Questions about an antibody on a helical face of a Paenibacillus protein

An arginine on a helix of the target gives this site its character: it is long and positively charged, and the antibody's light chain meets it with acidic side chains. The target is the bacteriocin-protection protein, YdeI or OmpD-associated, from Paenibacillus, and the sequence shown may be one domain of it. The binder is an antibody Fv, a heavy-chain and a light-chain variable domain. The structures and the binding outcomes below all come from a model's predictions, not from the bench, so whether any of these designs really binds is unknown.

Target sequence: MDYDSFKIDSVIEQRLQEERQVYENFLAFPVLYKRVRIDTIQSNKNQLEVFKSRLDKFIINTKENKMYGQWHDHGRLLDYQ
Starting binder: VH: EVQLVESGGGLVQPGGSLRLSCAASGFILDLWSIHWVRQAPGKGLEWVGWIRPLEDKTDYADSVKGRFTISADTSKNTAYLQMNSLRAEDTAVYYCARRHGTGLYWGQGTLVTVSS VL: DIQMTQSPSSLSASVGDRVTITCRASQDISKFFAWYQQKPGKAPKLLIYSATTLESGVPSRFSGSGSGTDFTLTISSLQPEDFATYYCQQADSLPLTFGQGTKVEIK

This is the structural model for those sequences.
């Protein structure tokens, strides 16, 4: 089955859109990076403290136009931008 | 279902104080930005301020800065608007609202009348 | 602060008419924009967010278009329940700002 329909949790989506600088930086990030980070946040939505901590880190780093964590595949970014 | 219910409006004299409550249901208030918007009788909509509880962050319109304070109580899933040094021009229906995309979901509003 | 200018301030229309309301932002706000309907004594009701996305439960006769500085709300065939005041709003920066409103009246 096709996994191409990636859906962003509504809380994450709202936080990304609350500040233009955050949203513009987010849109410019590599697709794989965004999927990896968002998956690690929204997979823990039922653990509120973990969800809040990961979301806060993602928003802060995104505002600063900084990526973090391991997100590359073995293709060494050849499949992205 | 997302719901916001304002309460605490009423008649108050100039220079007085009043606290409005915004009880949220259907969502965890801490995870969202909560806005206060007011509408004077027969007038348009004016943003008052907001809170982002996750970051413990607030901001206010210049017309109310220093007089109004927004807070949230996570245990009650409720936001508050503390209004001090009230003036006649603060007379309005006060709405609390939650972001939805680029727009807002609104409560029903509560009337604040500032008059001697 | 970003100024939002609606046009017209009021209009008269008949049931079945196509109605167009415009809103201009004083600077580029991308799609950080929404439309509301407000009836007397009621709270504003979200119609359209992100400039073009129809809110759940809003009739398909409502549509929004635009990006940047110029935005349009269209009602393709006006119904009796659509007589109300309509507001635009930008969400690009704080303070959130609203247009002055457009009153749609029965002709």
């Amino acid at each position: 089955m096709d996994y191409d329909s990636f859906k962003i949790d509504s809380v994450i989506e709202q936080r990304l859109q609350e500040e233009r600088q955050v949203y513009e930086n987010f849109l410019a990030f590599p697709v794989l990076y965004k999927r990896v980070r968002i998956d690690t946040i929204q997979s823990n939505k039922n653990q509120l403290e973990v969800f809040k901590s990961r979301l806060d880190k993602f928003i802060i780093n995104t505002k600063e136009n900084k990526m973090y964590g391991q997100w590359h595949d073995h293709g060494r970014l050849l499949d992205y931008q | 279902e997302v719901q916001l219910v304002e309460s605490g409006g009423g008649l108050v004299q100039p220079g007085g104080s009043l606290r409005l409550s915004c009880a949220a249901s259907g969502f965890i208030l801490d995870l969202w930005s909560i806005h206060w918007v007011r509408q004077a009788p027969g007038k348009g909509l004016e943003w008052v301020g907001w809170i982002r509880p996750l970051e413990d962050k607030t901001d206010y319109a210049d017309s109310v800065k220093g007089r109004f304070t927004i807070s949230a109580d996570t245990s009650k899933n409720t936001a508050y608007l503390q209004m001090n040094s009230l003036r006649a021009e603060d007379t309005a229906v006060y709405y609390c609202a939650r972001r939805h995309g680029t727009g807002l979901y609104w409560g029903q509003g509560t009337l604040v009348t500032v008059s001697s | 602060d970003i100024q939002m200018t609606q046009s017209p301030s009021s209009l008269s229309a008949s049931v079945g008419d196509r109605v167009t309301i415009t809103c201009r932002a004083s600077q580029d706000i991308s799609k950080f924009f929404a439309w509301y309907q407000q009836k007397p004594g009621k709270a504003p009701k979200l119609l359209i967010y992100s400039a073009t996305t129809l809110e759940s439960g809003v009739p398909s006769r409502f549509s929004g278009s635009g990006s940047g500085t110029d935005f349009t709300l269209t009602i393709s065939s006006l119904q009796p329940e659509d007589f109300a005041t309509y507001y635009c709003q930008q969400a690009d920066s704080l303070p959130l700002t609203f247009g002055q409103g457009t009153k749609v009246e029965i002709k």

Residues are numbered sequentially along each chain. The arginine is target Arg20, which light-chain Asp28 and Asp92 hold with salt bridges, while light-chain Phe32 packs on Gln17 and Tyr23. Heavy-chain Leu31 and Trp32 cover a greasier patch around Val11, Leu48 and Phe51. Heavy-chain Arg52 pairs with target Glu18, and heavy-chain Glu55 with target Arg15. Heavy-chain Arg99 and Gly101 sit over Gln14. Each mutant below is built from the working design, meaning the best so far, and is compared with it.

1. Q: Tell me whether the heavy-chain arginine 99 to aspartate variant gains or loses affinity for the target.
A: It is predicted to lose affinity, by a wide margin, and the working design stays as it was. In CDR-H3, Arg99 lies against target Gln14; with Asp99 the model no longer places the residue with any confidence. A likely reason is that a short, negatively charged side chain cannot replace the long, positive arginine.

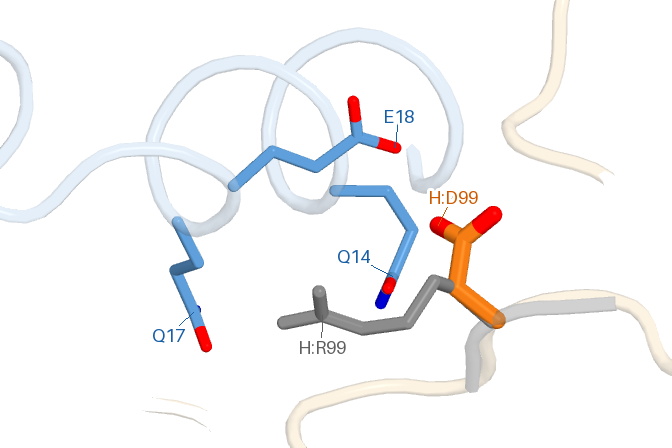
Heavy-chain arginine 99 to aspartate near target Gln14, Gln17 and Glu18, with the old side chain gray, the new one orange and the target's residues blue, the variant being laid onto the earlier design's pose. Dashes in these pictures mark polar contacts in a single prediction; the text counts only contacts that most of the models share.

2. Q: Do heavy-chain glutamate 55 to aspartate, histidine 100 to aspartate and threonine 102 to serine, together with light-chain aspartate 92 to serine, impair binding of this binder to the target?
A: Yes, binding is predicted to be impaired, and none of the four is kept. Heavy-chain Asp55 still forms the salt bridge with target Arg15, and positions 100 and 102 touch the target only lightly before and after. The visible loss is at light-chain position 92, where serine has no charge to pair with Arg20. That may contribute, but the group cannot be separated.

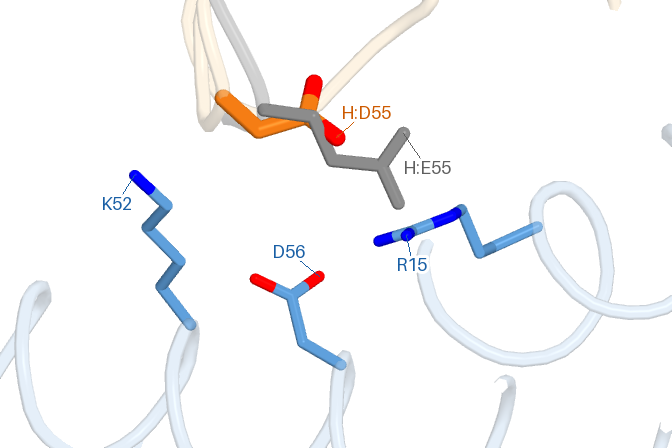
Heavy-chain glutamate 55 to aspartate near target Arg15, Lys52 and Asp56, with the old binder laid onto the new pose.

3. Q: Would the heavy-chain glycine 101 to leucine variant be a stronger or a weaker candidate for binding the target?
A: Stronger, and by a large margin, according to the prediction; Leu101 joins the working design. Gly101, in CDR-H3, offers only a backbone hydrogen bond to target Gln14. Leu101 keeps that bond and adds packing on Glu13. The gain probably comes from a hydrophobic side chain where glycine has none to bury.

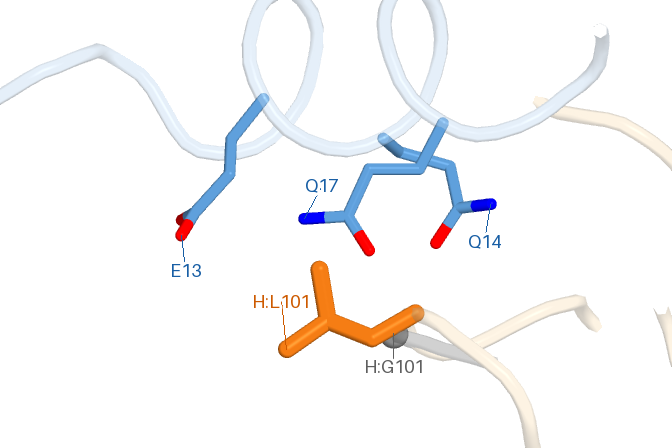
Heavy-chain glycine 101 to leucine near target Glu13, Gln14 and Gln17.

4. Q: I would appreciate it if you could let me know whether the heavy-chain leucine 31 to isoleucine substitution tends to improve or spoil binding to the target.
A: It is predicted to spoil it badly, so Leu31 stays. In CDR-H1, leucine packs on target Val11, Leu48 and Phe51; isoleucine keeps Val11 and Phe51 but trades Leu48 for Lys52. Nearby, heavy-chain Trp32 lets go of Ser10 and light-chain Phe32 of Gln17. The two side chains are equally greasy, so shape is the likelier cause: isoleucine branches closer to the backbone.

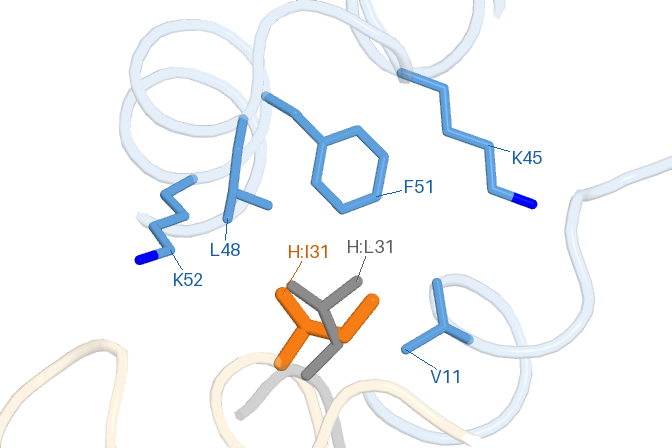
Heavy-chain leucine 31 to isoleucine near target Val11, Lys45, Leu48, Phe51 and Lys52.

5. Q: Tell me whether the heavy-chain leucine 54 to methionine variant gains or loses affinity for the target.
A: It is predicted to gain affinity, plainly though not dramatically, and Met54 is carried forward. Leu54, in CDR-H2, rests on target Lys52. Met54 keeps that contact and also packs on Leu55. Methionine is longer and more flexible, which may be what lets it cover both.

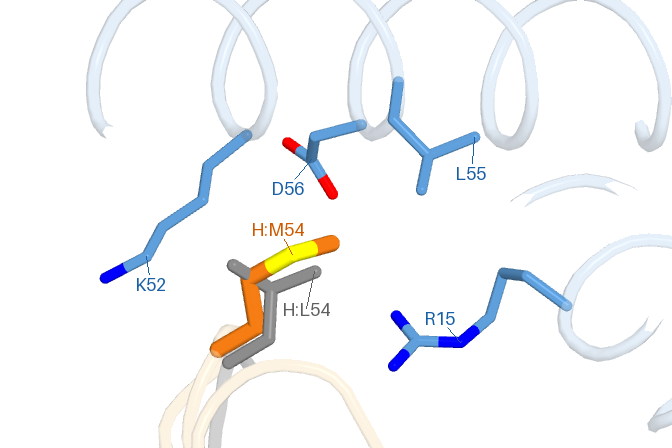
Heavy-chain leucine 54 to methionine near target Arg15, Lys52, Leu55 and Asp56.

6. Q: Does the set of heavy-chain aspartate 30 to tryptophan with light-chain serine 30 to glycine, phenylalanine 32 to tyrosine and serine 50 to arginine impair binding of this binder to the target?
A: Yes, the mutant is predicted to bind less well, and the working design is unchanged. Heavy-chain Trp30 packs on target Leu48 and Lys52 but gives up the salt bridge Asp30 makes with Lys52. Light-chain Tyr32 gains a hydrogen bond to the backbone of Gln17 and loses its packing on Tyr23. Positions 30 and 50 of the light chain stay marginal. Heavy-chain Leu31 and Met54 also lose packing, perhaps because the bulky Trp30 disturbs its neighbors, though the set does not isolate it.

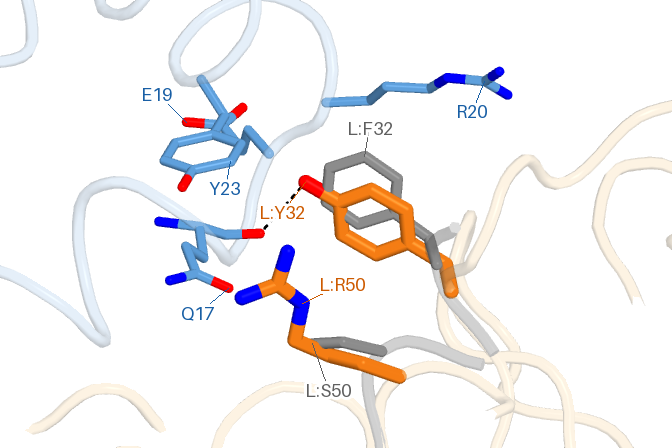
Light-chain phenylalanine 32 to tyrosine and serine 50 to arginine near target Gln17, Glu19, Arg20 and Tyr23.

7. Q: Would the light-chain phenylalanine 32 to tryptophan variant be a stronger or a weaker candidate for binding the target?
A: Neither; the prediction rates it about equivalent, and Phe32 remains for now. In CDR-L1, phenylalanine packs on target Gln17, Arg20 and Tyr23. Tryptophan keeps Arg20 and Tyr23, and meets Gln17 through a side-chain hydrogen bond to its backbone instead. Both are large aromatics, which probably explains why the exchange costs so little.

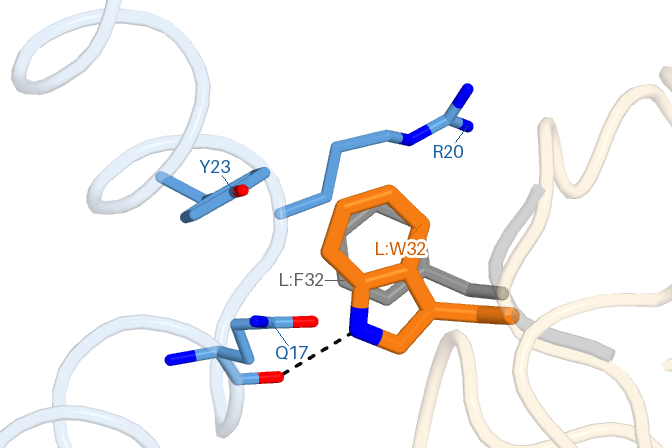
Light-chain phenylalanine 32 to tryptophan near target Gln17, Arg20 and Tyr23.

8. Q: I would appreciate it if you could let me know whether heavy-chain arginine 52 to aspartate and leucine 101 to arginine, with light-chain serine 30 to histidine and aspartate 92 to glutamate, tend to improve or spoil binding to the target.
A: Together they are predicted to spoil it, and none is adopted. Heavy-chain Arg101 gains a salt bridge with target Glu13 and a hydrogen bond to Gln17, light-chain His30 gains contact with Arg20, and light-chain Glu92 still pairs with Arg20. Heavy-chain Asp52, however, swaps the salt bridge with Glu18 for one with Arg15, and heavy-chain Glu55 loses its own bridge to Arg15. Two acids competing for one arginine is a plausible cost, though not a proven one.

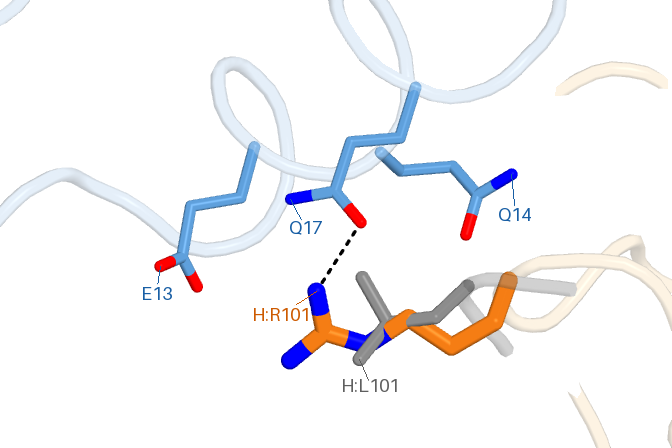
Heavy-chain leucine 101 to arginine near target Glu13, Gln14 and Gln17.

9. Q: Tell me whether the heavy-chain glutamate 55 to tyrosine variant gains or loses affinity for the target.
A: It is predicted to lose affinity, so Glu55 stays. In CDR-H2, glutamate forms a salt bridge with target Arg15 despite lying close to the like-charged Asp56. Tyrosine hydrogen-bonds to both residues and packs on Asp56, but heavy-chain Met54 loses its packing on Leu55. The missing negative charge opposite Arg15 is the likeliest reason.

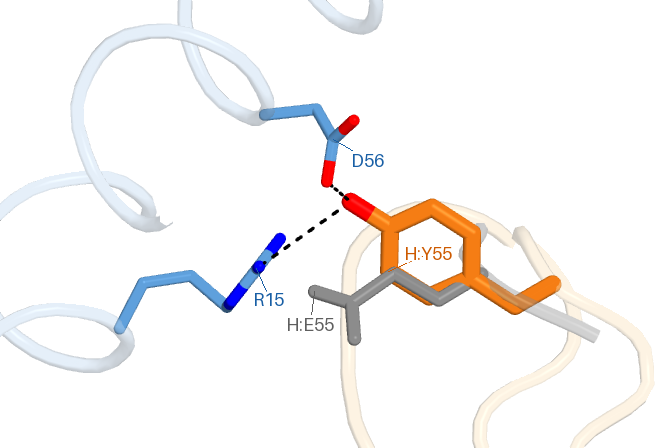
Heavy-chain glutamate 55 to tyrosine near target Arg15 and Asp56.

10. Q: Does combining heavy-chain leucine 101 to phenylalanine with light-chain aspartate 28 to asparagine, serine 30 to threonine and serine 50 to valine impair binding of this binder to the target?
A: Yes, a loss is predicted, and the working design carries on unaltered. Heavy-chain Phe101 keeps the contacts with target Glu13 and Gln14 and adds packing on Gln17. Light-chain Asn28 keeps its backbone hydrogen bond to Arg20 but not the salt bridge, Val50 drops its slight contact, and Phe32 no longer packs on Tyr23. These contacts do not show which substitution does the harm.

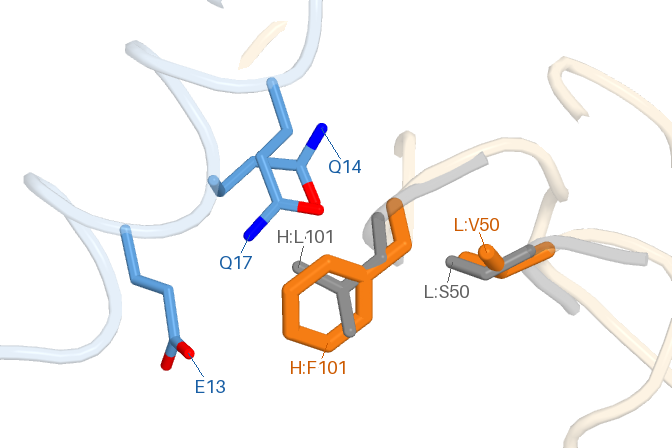
Heavy-chain leucine 101 to phenylalanine and light-chain serine 50 to valine near target Glu13, Gln14 and Gln17.

11. Q: Would a variant with heavy-chain leucine 31 to phenylalanine and arginine 52 to glutamine, plus light-chain phenylalanine 32 to isoleucine and aspartate 92 to glycine, be a stronger or a weaker candidate for binding the target?
A: Much weaker, by the prediction, and all four are dropped. Heavy-chain Phe31 still packs on Val11, Leu48 and Phe51 but leaves Lys52. Heavy-chain Gln52 loses the salt bridge with Glu18, light-chain Gly92 loses the one with Arg20, and light-chain Ile32 keeps only Arg20. Losing charged partners on both chains is a reasonable explanation, with no single culprit identified.

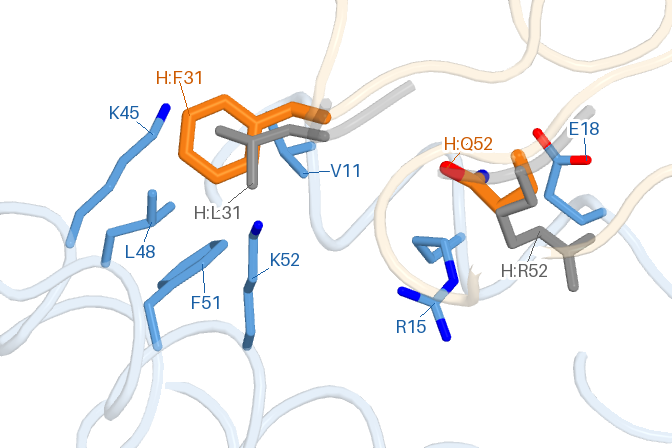
Heavy-chain leucine 31 to phenylalanine and arginine 52 to glutamine near target Val11, Arg15, Glu18, Lys45, Leu48, Phe51 and Lys52.

12. Q: I would appreciate it if you could let me know whether heavy-chain aspartate 30 to glutamate and proline 53 to threonine, with light-chain phenylalanine 32 to tryptophan and leucine 96 to phenylalanine, tend to improve or spoil binding to the target.
A: They are predicted to improve it, plainly, and all four enter the working design. Heavy-chain Glu30 keeps the salt bridge with target Lys52, though it now lies near the like-charged Glu49. Light-chain Trp32 again hydrogen-bonds to the backbone of Gln17, a change that is neutral by itself. Heavy-chain position 53 and light-chain position 96 have no steady target contact before or after. The contacts do not explain the gain, which belongs to the group.

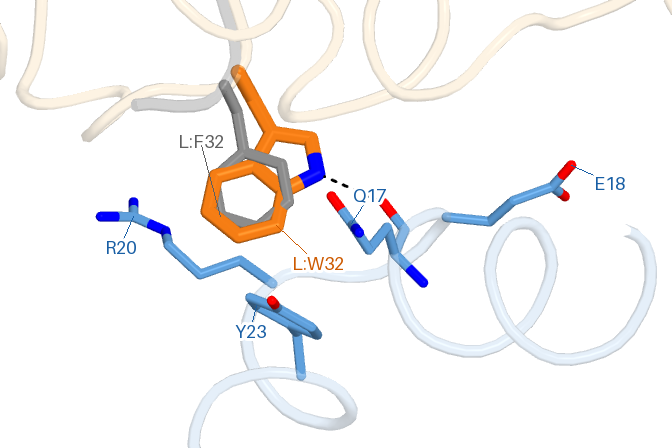
Light-chain phenylalanine 32 to tryptophan near target Gln17, Glu18, Arg20 and Tyr23.

13. Q: Tell me whether the variant with heavy-chain glutamate 55 to tryptophan, arginine 99 to threonine and leucine 101 to tyrosine, and light-chain aspartate 28 to glutamate, gains or loses affinity for the target.
A: It is predicted to lose a great deal of affinity, and nothing is kept. New contacts do appear: heavy-chain Trp55 packs on Arg15, Leu55 and Asp56, Thr99 hydrogen-bonds to Gln14 and Glu18, and Tyr101 reaches Glu13 and Gln17. Yet the salt bridge from heavy-chain position 55 to Arg15 is gone, as is heavy-chain Arg99's positive charge beside Glu18. Those lost charges may outweigh the added contacts, but the group hides their separate shares.

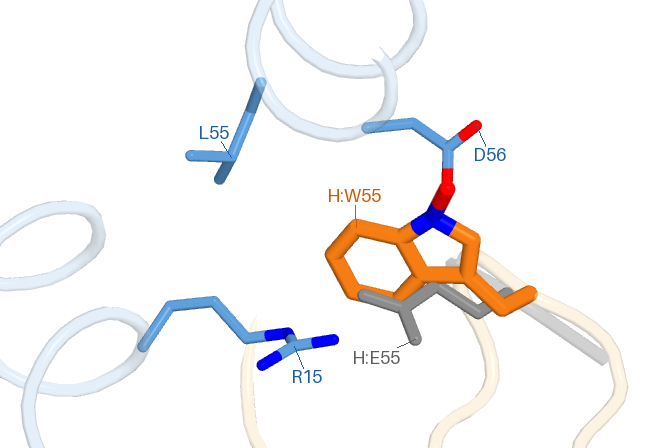
Heavy-chain glutamate 55 to tryptophan near target Arg15, Leu55 and Asp56.

14. Q: Does light-chain aspartate 28 to asparagine impair binding of this binder to the target?
A: No; binding is predicted to be left about as it was, and Asp28 is retained. In CDR-L1, the residue's backbone hydrogen bond to target Arg20 survives, while the salt bridge disappears with the charge. Light-chain Asp92 also pairs with Arg20, which may be why the loss is tolerated.

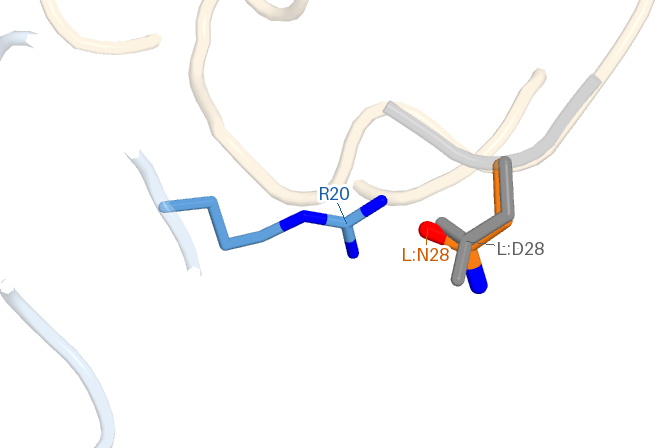
Light-chain aspartate 28 to asparagine near target Arg20.

15. Q: Would the heavy-chain arginine 99 to lysine variant be a stronger or a weaker candidate for binding the target?
A: Weaker, the prediction says, and Arg99 stays. Arginine packs on target Gln14 and Glu18; lysine keeps only Gln14, and light-chain Asp28 loses its salt bridge with Arg20. Positive charge alone is evidently not enough for the model, perhaps because arginine's larger, flatter end group covers more surface.

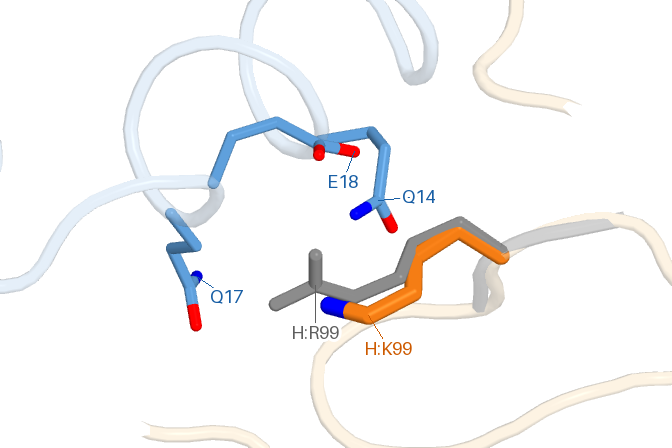
Heavy-chain arginine 99 to lysine near target Gln14, Gln17 and Glu18.

The overall best is therefore the mutant from question 12, predicted to be far better than the start. It carries heavy-chain Glu30, Thr53, Met54 and Leu101, and light-chain Trp32 and Phe96.

Final binder: VH: EVQLVESGGGLVQPGGSLRLSCAASGFILELWSIHWVRQAPGKGLEWVGWIRTMEDKTDYADSVKGRFTISADTSKNTAYLQMNSLRAEDTAVYYCARRHLTGLYWGQGTLVTVSS VL: DIQMTQSPSSLSASVGDRVTITCRASQDISKWFAWYQQKPGKAPKLLIYSATTLESGVPSRFSGSGSGTDFTLTISSLQPEDFATYYCQQADSLPFTFGQGTKVEIK

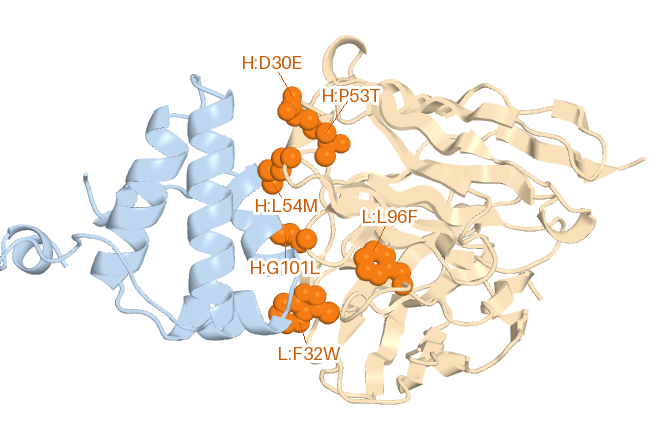
The whole final complex, with the target pale blue, the binder pale orange and the side chains that differ from the start shown as orange spheres.

What does this target want from a binder? The predictions favor a greasy core with matched charges around it. In the heavy chain, position 31 wants leucine: isoleucine alone is far worse, and phenylalanine appears only in a failing group. Position 54 favors methionine over leucine. Position 101 gains greatly from leucine over glycine, whereas arginine, phenylalanine and tyrosine there appear only in groups that lose. Position 99 wants arginine itself, since neither aspartate nor lysine replaces it.

For charge, heavy-chain position 55 should stay glutamate, facing target Arg15; tyrosine alone is worse. Arginine at heavy-chain position 52, facing Glu18, looks worth keeping, and so does an acid at position 30, facing Lys52, but both rest on grouped substitutions. In the light chain, position 32 takes phenylalanine or tryptophan equally well, while tyrosine and isoleucine come only with losing groups. Position 28 tolerates asparagine in place of aspartate. Aspartate at position 92 is the cautious choice for Arg20, although its replacements are never tested alone.

The things to avoid, then, are reversing or removing charge opposite a charged partner, and assuming that a similar side chain or an extra contact will do. All of this is what the model favors, and it awaits measurement.